Engineer: A histidine on a strand of our target, the SANTA domain of human Mis18-binding protein 1, faces the heavy-chain loops of an antibody Fv.

The target sequence: VQLQEWMIKSINNNTAICVEGKLIDVTNIYWHSNVIIERIEHNKLRTISGNVYILKGMIDQISMKEAGYPNYLIRKFMFGFPENWKE

The starting Fv: VH: EVQLVESGAEVKKPGSSVKVSCKASGGTFSDYDISWVRQAPGQGLEWMGRIEPLIGTTRYAQKFQGRVTITADESTSTAYMELSSLRSEDTAVYYCARHYADPPTFYFDYWGQGTTVTVSS VL: QSALTQPASVSGSLGQSVTISCTGTSSDISISNFLSWYQQHPGKAPNLMIYDTKRASGVSNRFSGSKSGNTASLTISGLQAEDEADYYCSSLASGSRVVFGGGTKLTVL

Here is the predicted structure of the unmutated complex.
């Protein structure tokens, strides 16, 4: 699964993270993932359901700010998931 | 195993509201999005909206924007649809249906049995 | 008014094949991997038959799905009396909305 204009979402009382973004090669369809459990690469993630998400481009900073996420978190995930993403 | 069970039939007067429930059993509630689809007598299927329980987001068909409210209670694995300002043309069978939220696929694999709502004066 | 167009009815004789079409517009919907087919008998909830071009679990191999351009097709071979039902296509559309086709009544002669 490939997403562009993606953002992270903190869920389950900030104990888990999922991603939401626009599906590549389809018109204006947004999709959210299940809980992310593994970072394969900075832009390649596995969910608890076993599916793999590939993130294209940078995080959608505008959507992240509108959702109320602090700048340090937006910077941390700017180009994908850092190795210490669970922290 | 997987089952969606809806609340019972309702008879309502014009101008009132109805709230239909949909209890899911089997599987993990937040793995799926829940849609509401209605069917007037002798008519086709009409999507009303959905809730995405994992992230708490709702989406509504434009026709129902402002009249429909879809909610979910993850602790009871139950989704709700409330339709307000009822008219006679809202007489229909109301279905809940689910589709898998991960990966991005689209198909309703399980449907509730349907709730008949009759709006008459 | 649906962004997915289906014929209102189709008919076929026992043992023959029929094909039901479902066509999307380029302005609201582009058929891709998100189109699915449902069978509905009178008084019952719809049943998933095909998603994309794949059969749902437990669905007879007499049912097949295909797509070309912005048209999906459901083909039912070896028609049986129990195939007489309404058939709907459904897809995601722009804005992550869901649309259904208007439905096709299949009559088995």
């Amino acid at each position: 699964v490939q997403l562009q204009e993606w953002m992270i979402k903190s869920i389950n009382n900030n104990t888990a993270i999922c991603v939401e973004g626009k599906l590549i090669d389809v018109t204006n369809i947004y999709w959210h993932s299940n809980v992310i459990i593994e970072r394969i690469e900075h832009n390649k993630l596995r969910t608890i359901s076993g599916n793999v998400y590939i993130l294209k481009g940078m995080i959608d900073q505008i959507s992240m700010k509108e959702a109320g996420y602090p700048n340090y978190l937006i910077r941390k995930f700017m180009f994908g998931f850092p190795e210490n993403w669970k922290e | 195993e997987v089952q969606l069970v809806e609340s019972g039939a309702e008879v309502k007067k014009p101008g009132s509201s109805v709230k239909v429930s949909c209890k899911a059993s089997g599987g993990t509630f937040s793995d799926y999005d829940i849609s509401w689809v209605r069917q007037a007598p002798g008519q086709g299927l009409e999507w009303m909206g959905r809730i995405e329980p994992l992230i708490g987001t709702t989406r509504y068909a434009q026709k129902f924007q402002g009249r429909v409210t879809i909610t979910a209670d993850e602790s009871t694995s139950t989704a709700y649809m409330e339709l307000s300002s009822l008219r006679s043309e809202d007489t229909a069978v109301y279905y809940c249906a689910r589709h898998y939220a991960d990966p991005p696929t689209f198909y309703f694999d399980y449907w509730g049995q349907g709730t008949t709502v009759t709006v008459s004066s | 008014q649906s962004a997915l167009t289906q014929p209102a009815s189709v008919s076929g004789s026992l043992g023959q094949s029929v094909t039901i079409s479902c066509t999307g517009t380029s302005s609201d919907i582009s058929i891709s991997n998100f189109l699915s087919w449902y069978q509905q008998h009178p008084g019952k909830a719809p049943n998933l038959m095909i998603y994309d071009t794949k059969r749902a679990s437990g669905v007879s191999n007499r049912f097949s799905g295909s797509k070309s351009g912005n048209t999906a097709s459901l083909t039912i071979s070896g028609l049986q009396a129990e195939d007489e039902a309404d058939y709907y296509c459904s897809s995601l559309a722009s804005g992550s909305r869901v649309v259904f086709g208007g439905g096709t009544k299949l009559t088995v002669l």

Analyst: That is His32. All structures and binding effects here are computed, plausible but unmeasured. H: and L: mark the binder's heavy and light chains, target residues have no prefix, and numbering is sequential along each chain. Each round is compared with the baseline, the best design so far.

Engineer: What comes of H:p.Asp33Ser in CDR-H1 with H:p.Pro104Trp in CDR-H3?

Analyst: Predicted affinity falls. H:Asp33 hydrogen-bonds to His32 in the baseline, and H:Pro104 rests against Val1. The mutant cannot be placed reliably, so its contacts are unknown, and either mutation could be responsible.

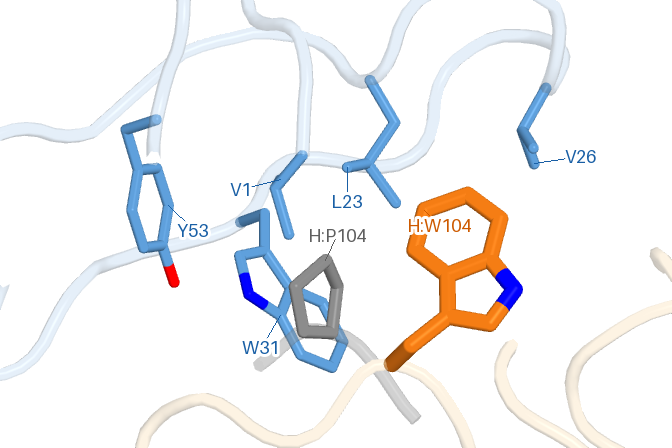
H:p.Pro104Trp with Val1, Trp31 and Tyr53, showing the old side chain in gray, the new in orange and target residues in blue. Dashes in these pictures mark polar contacts in a single prediction; some don't hold up in repeat predictions, and the text doesn't count them.

Engineer: And H:p.Glu52Thr in CDR-H2 with L:p.Ser96Trp in CDR-L3?

Analyst: Predicted affinity hardly moves, so neither is kept. H:Thr52 adds a hydrogen bond to His32. L:Trp96 trades serine's bond to the Tyr30 backbone for packing against Glu20, Tyr30, Trp31 and His32, while H:Ile55 leaves Lys9 and His32 for Ile11. Gains and losses may cancel.

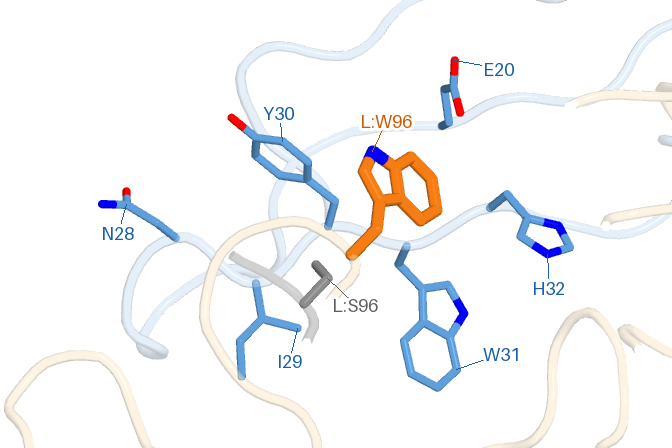
L:p.Ser96Trp with Glu20, Tyr30, Trp31 and His32.

Engineer: What about H:p.Pro104His with L:p.Phe34Ser in CDR-L1?

Analyst: The pair is strongly disfavored by the calculation. No trustworthy pose emerges, but serine probably cannot replace the ring of L:Phe34 over hydrophobic Leu23, Val26 and Ile29. Losing the proline may also matter.

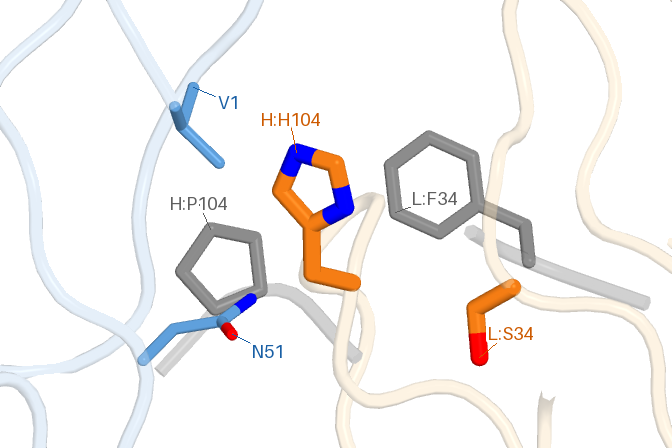
H:p.Pro104His and L:p.Phe34Ser with Val1 and Asn51, the old binder overlaid on the new pose.

Engineer: How about H:p.Glu52Thr, H:p.Pro104Ile and, in CDR-L1, L:p.Ser32Leu?

Analyst: Predicted affinity decreases sharply, and the pose is uncertain. L:Ser32 has no stable contact to lose, and H:Thr52 is tolerated in another combination. Suspicion falls on replacing H:Pro104, whose ring may shape the loop, though no round isolates it.

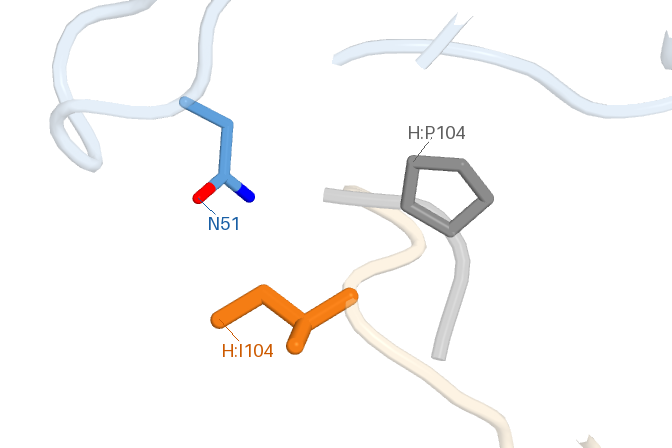
H:p.Pro104Ile with Asn51, the old binder overlaid on the new pose.

Engineer: And H:p.Glu52Arg with H:p.Pro103Ser and H:p.Thr105Arg in CDR-H3?

Analyst: They are predicted to destabilize the complex greatly, leaving no dependable pose. In the baseline, H:Glu52 lies against His32, while H:Pro103 and H:Thr105 graze Trp31. Long, positive arginines may fit poorly there, but the effects cannot be separated.

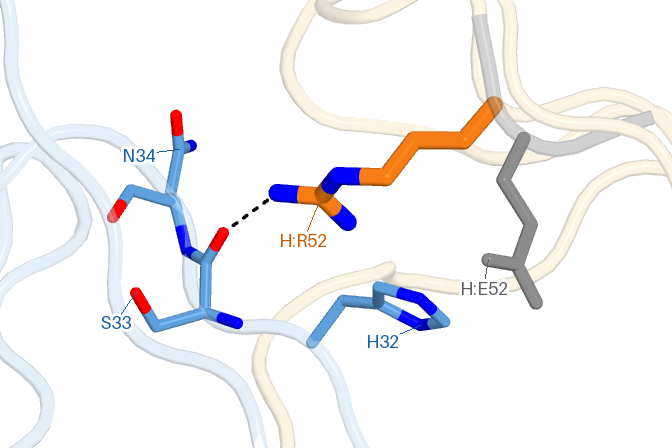
H:p.Glu52Arg with His32, Ser33 and Asn34.

Engineer: What does H:p.Thr57Trp in CDR-H2 do alone?

Analyst: Predicted affinity falls steeply. H:Thr57 only brushes Lys9, so lost contact explains little. The bulky indole may lack room, although there is no reliable pose to confirm that.

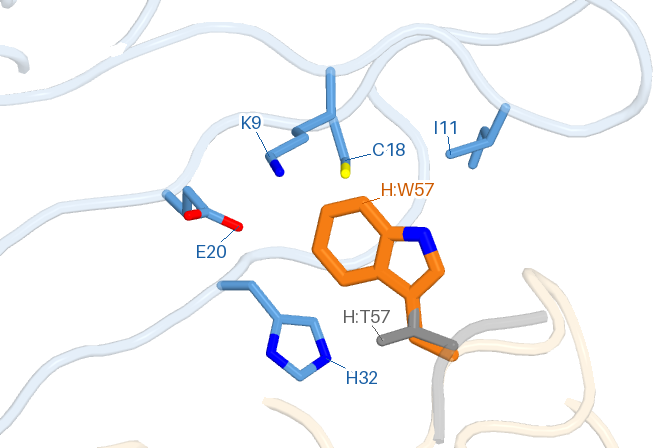
H:p.Thr57Trp with Lys9, Ile11 and His32, the old binder overlaid on the new pose.

Engineer: What about H:p.Glu52Ser, H:p.Pro103Tyr and, in CDR-L3, L:p.Gly95Ser?

Analyst: The calculation is about neutral, and the baseline stands. H:Ser52 gains a hydrogen bond to His32, while H:Tyr103 stays as peripheral as the proline. Asn28 loses its bonds to the L:Gly95 backbone and L:Ser94, and Ser49 its bond to H:Asp102, perhaps offsetting the gain.

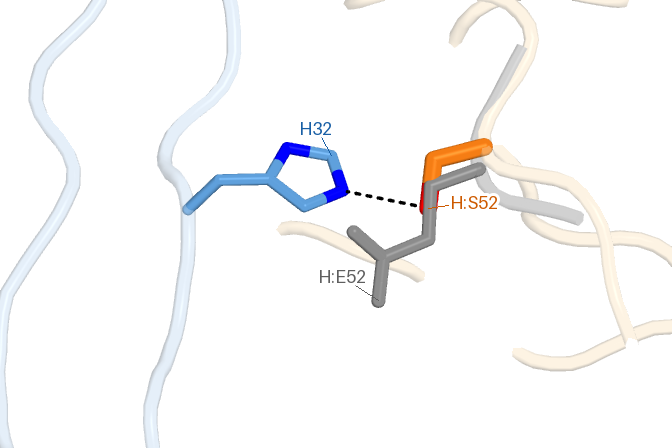
H:p.Glu52Ser with His32.

Engineer: And H:p.Ala101Phe in CDR-H3, with L:p.Ile29Val and L:p.Asn33Lys in CDR-L1?

Analyst: Predicted affinity rises, and all three enter the baseline. Where alanine scarcely reaches the target, H:Phe101 lies along Trp31, His32, Ser33 and Asn34 and makes a backbone hydrogen bond to Trp31, though H:Asp102 loses its backbone bond to Asn51. Neither light-chain position makes steady contact, so the ring's added coverage is a likely but unproven cause.

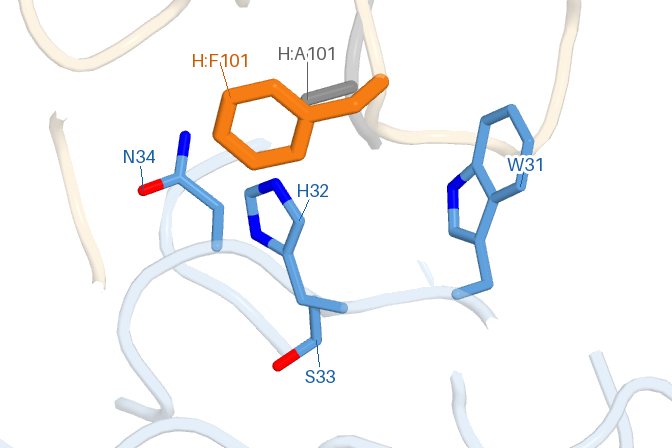
H:p.Ala101Phe with Trp31, His32, Ser33 and Asn34.

Engineer: What does L:p.Ala93His in CDR-L3 do?

Analyst: Predicted affinity is essentially unchanged, so alanine stays. Either side chain merely skims Ile29, and a new contact between L:Lys33 and Asp25 brings no evident benefit.

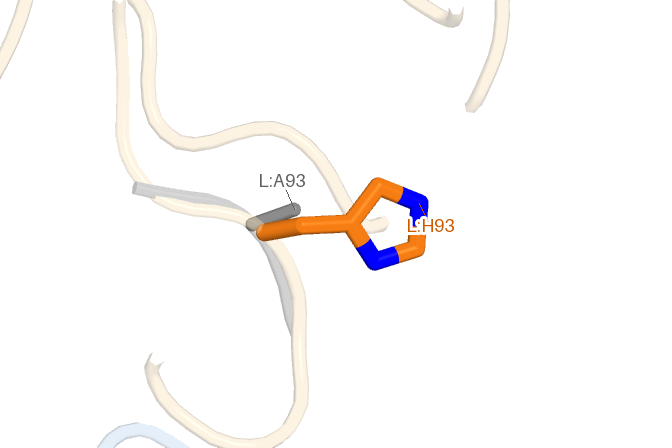
L:p.Ala93His, with no target residue near enough to draw.

Engineer: How about H:p.Tyr100Gly and H:p.Phe106Ala in CDR-H3, plus L:p.Gly95Leu?

Analyst: This set is heavily disfavored by the calculation, with no credible pose. In the baseline, H:Tyr100 lightly meets Ser49, H:Phe106 grazes Trp31, and L:Gly95 bonds backbone to backbone with Asn28. Removing the rings may loosen CDR-H3, and leucine may distort CDR-L3.

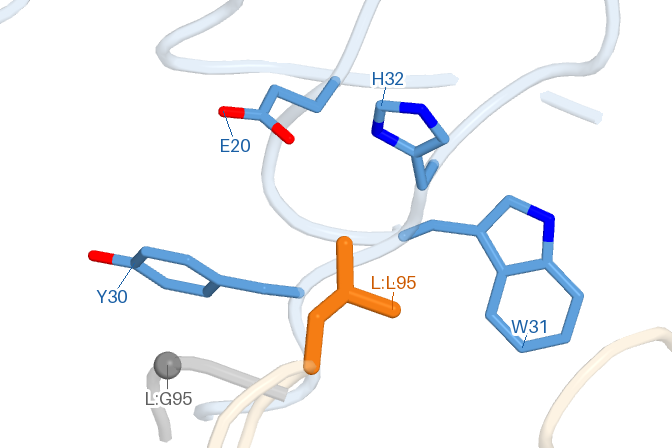
L:p.Gly95Leu with Glu20, Tyr30, Trp31 and His32, the old binder overlaid on the new pose.

Engineer: And H:p.Pro103Ser by itself?

Analyst: It is predicted to stabilize the complex and is carried forward. Proline leans on Asn51, whereas serine makes a backbone hydrogen bond to Trp31. Opening proline's ring frees an amide and may let the loop resettle: H:Tyr100 now presses on Ser49 and H:Phe106 on Trp31, while packing is lost between H:Phe101 and Trp31 and between H:Pro104 and Val1. The earlier setback involving this serine therefore probably reflects one or both arginines, though the baseline differs.

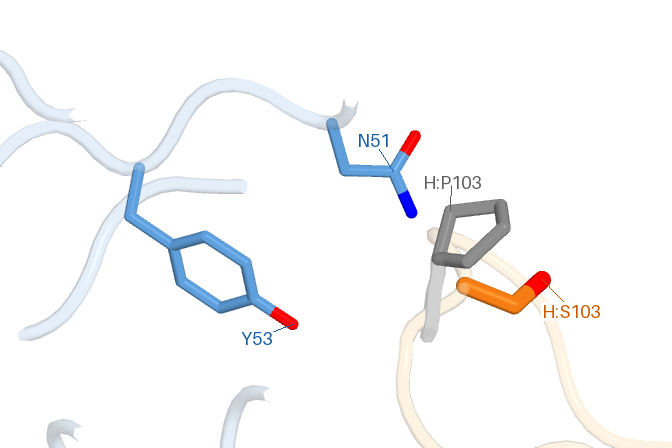
H:p.Pro103Ser with Asn51 and Tyr53.

Engineer: What comes of H:p.Tyr100Pro?

Analyst: Predicted affinity decreases. Tyrosine's hydrogen bond and packing with Ser49 vanish, and proline offers no lasting contact. Trp31 also loses its bond to H:Ser103 and its packing with H:Phe106, suggesting that the disturbance spreads along the loop.

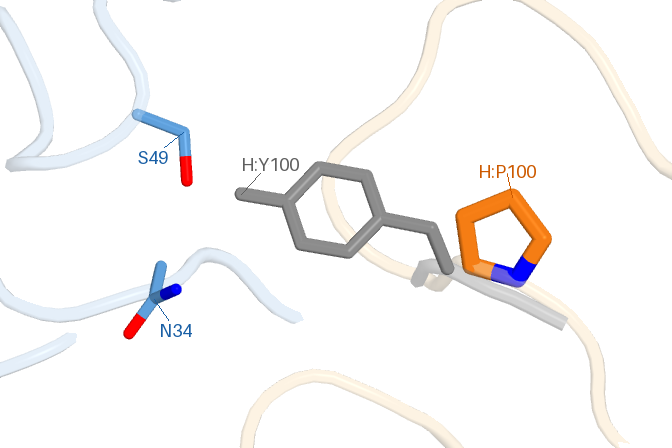
H:p.Tyr100Pro with Asn34 and Ser49.

Engineer: What about H:p.Glu52Ser with H:p.Thr105Asp?

Analyst: Predicted affinity increases slightly, and both join the baseline. H:Ser52 still sits against His32 and adds a hydrogen bond, a natural pairing of hydroxyl and imidazole. H:Asp105, like threonine, hardly reaches Trp31, and L:Lys33 gains contact with Val26. The new bond may help, but neither mutation is isolated.

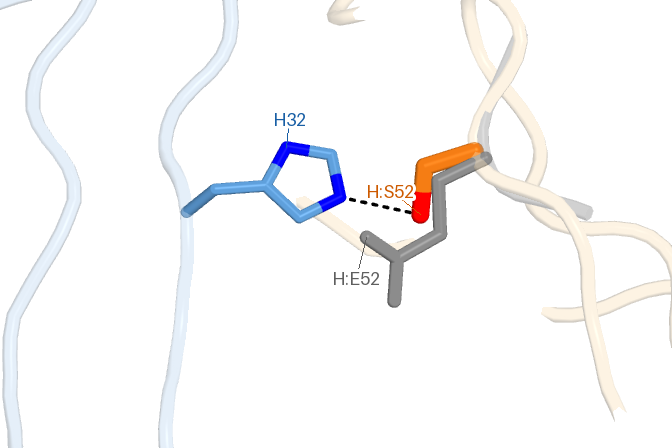
H:p.Glu52Ser with His32.

Engineer: And H:p.Ile55Leu in CDR-H2, with L:p.Lys33Thr and L:p.Ser96Asp?

Analyst: Together they are predicted to destabilize the complex. H:Leu55 keeps His32 but loses Lys9. L:Thr33 gives up the salt bridge that lysine now makes with Asp25, and most of its contact with Val26. L:Asp96 retains the bond to the Tyr30 backbone, so the other two mutations look likelier causes.

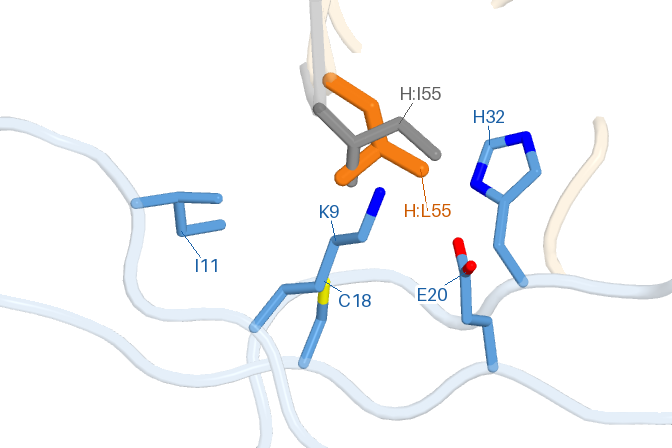
H:p.Ile55Leu with Lys9, Ile11 and His32.

Engineer: How about H:p.His99Phe in CDR-H3 with L:p.Ser30Val in CDR-L1?

Analyst: Predicted affinity stays about level, and neither is adopted. H:Phe99 reaches Trp31, and L:Val30 touches Ile29 as well as Val26. However, H:Phe106 leaves Trp31 and H:Ser52 stops packing against His32, so contacts seem to be exchanged with little net gain.

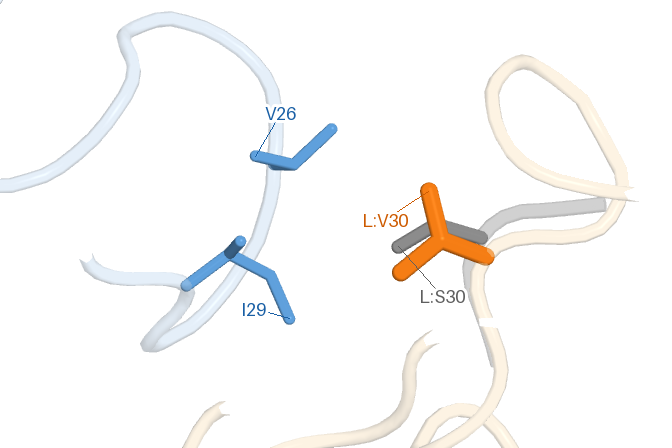
L:p.Ser30Val with Val26 and Ile29.

Engineer: Which design comes out best overall?

Analyst: The one carrying H:p.Glu52Ser, H:p.Ala101Phe, H:p.Pro103Ser, H:p.Thr105Asp, L:p.Ile29Val and L:p.Asn33Lys. Its predicted affinity is far above that of the start, and its interface is modelled with moderate confidence.

Its sequence: VH: EVQLVESGAEVKKPGSSVKVSCKASGGTFSDYDISWVRQAPGQGLEWMGRISPLIGTTRYAQKFQGRVTITADESTSTAYMELSSLRSEDTAVYYCARHYFDSPDFYFDYWGQGTTVTVSS VL: QSALTQPASVSGSLGQSVTISCTGTSSDVSISKFLSWYQQHPGKAPNLMIYDTKRASGVSNRFSGSKSGNTASLTISGLQAEDEADYYCSSLASGSRVVFGGGTKLTVL

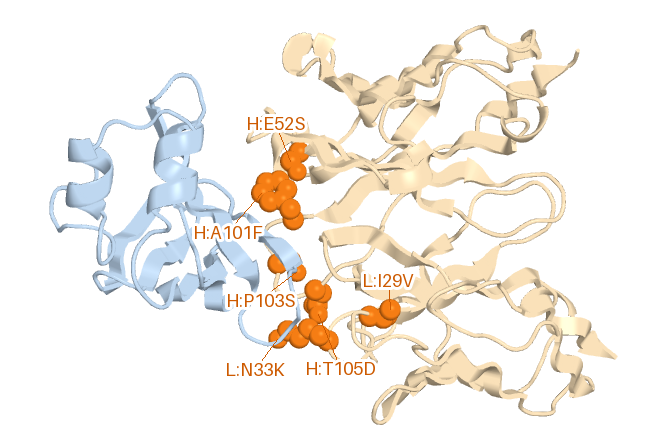
The whole final complex, with the target pale blue, the binder pale orange and side chains that differ from the start as orange spheres.

Engineer: So what does this target want from a binder?

Analyst: The predictions favor close coverage of Trp31 through Asn34: an aromatic ring at H:101, serine at H:103 for a backbone bond, and hydrogen bonds from H:Asp31, H:Asp33 and a small hydroxyl side chain at H:52. Nonpolar H:Leu54 and H:Ile55 flank that stretch, while H:Tyr100 and H:Asp102 serve the polar patch around Ser49.

In the light chain, they favor keeping hydrophobic L:Phe34 and L:Leu92 over Ile29 and Trp31, a positive L:Lys33 near Asp25, and L:Gly95 beside Asn28. They disfavor tryptophan at H:57 and proline at H:100. On evidence from combined mutations only, they also disfavor replacing H:Pro104, removing interface aromatics and placing arginines at H:52 and H:105.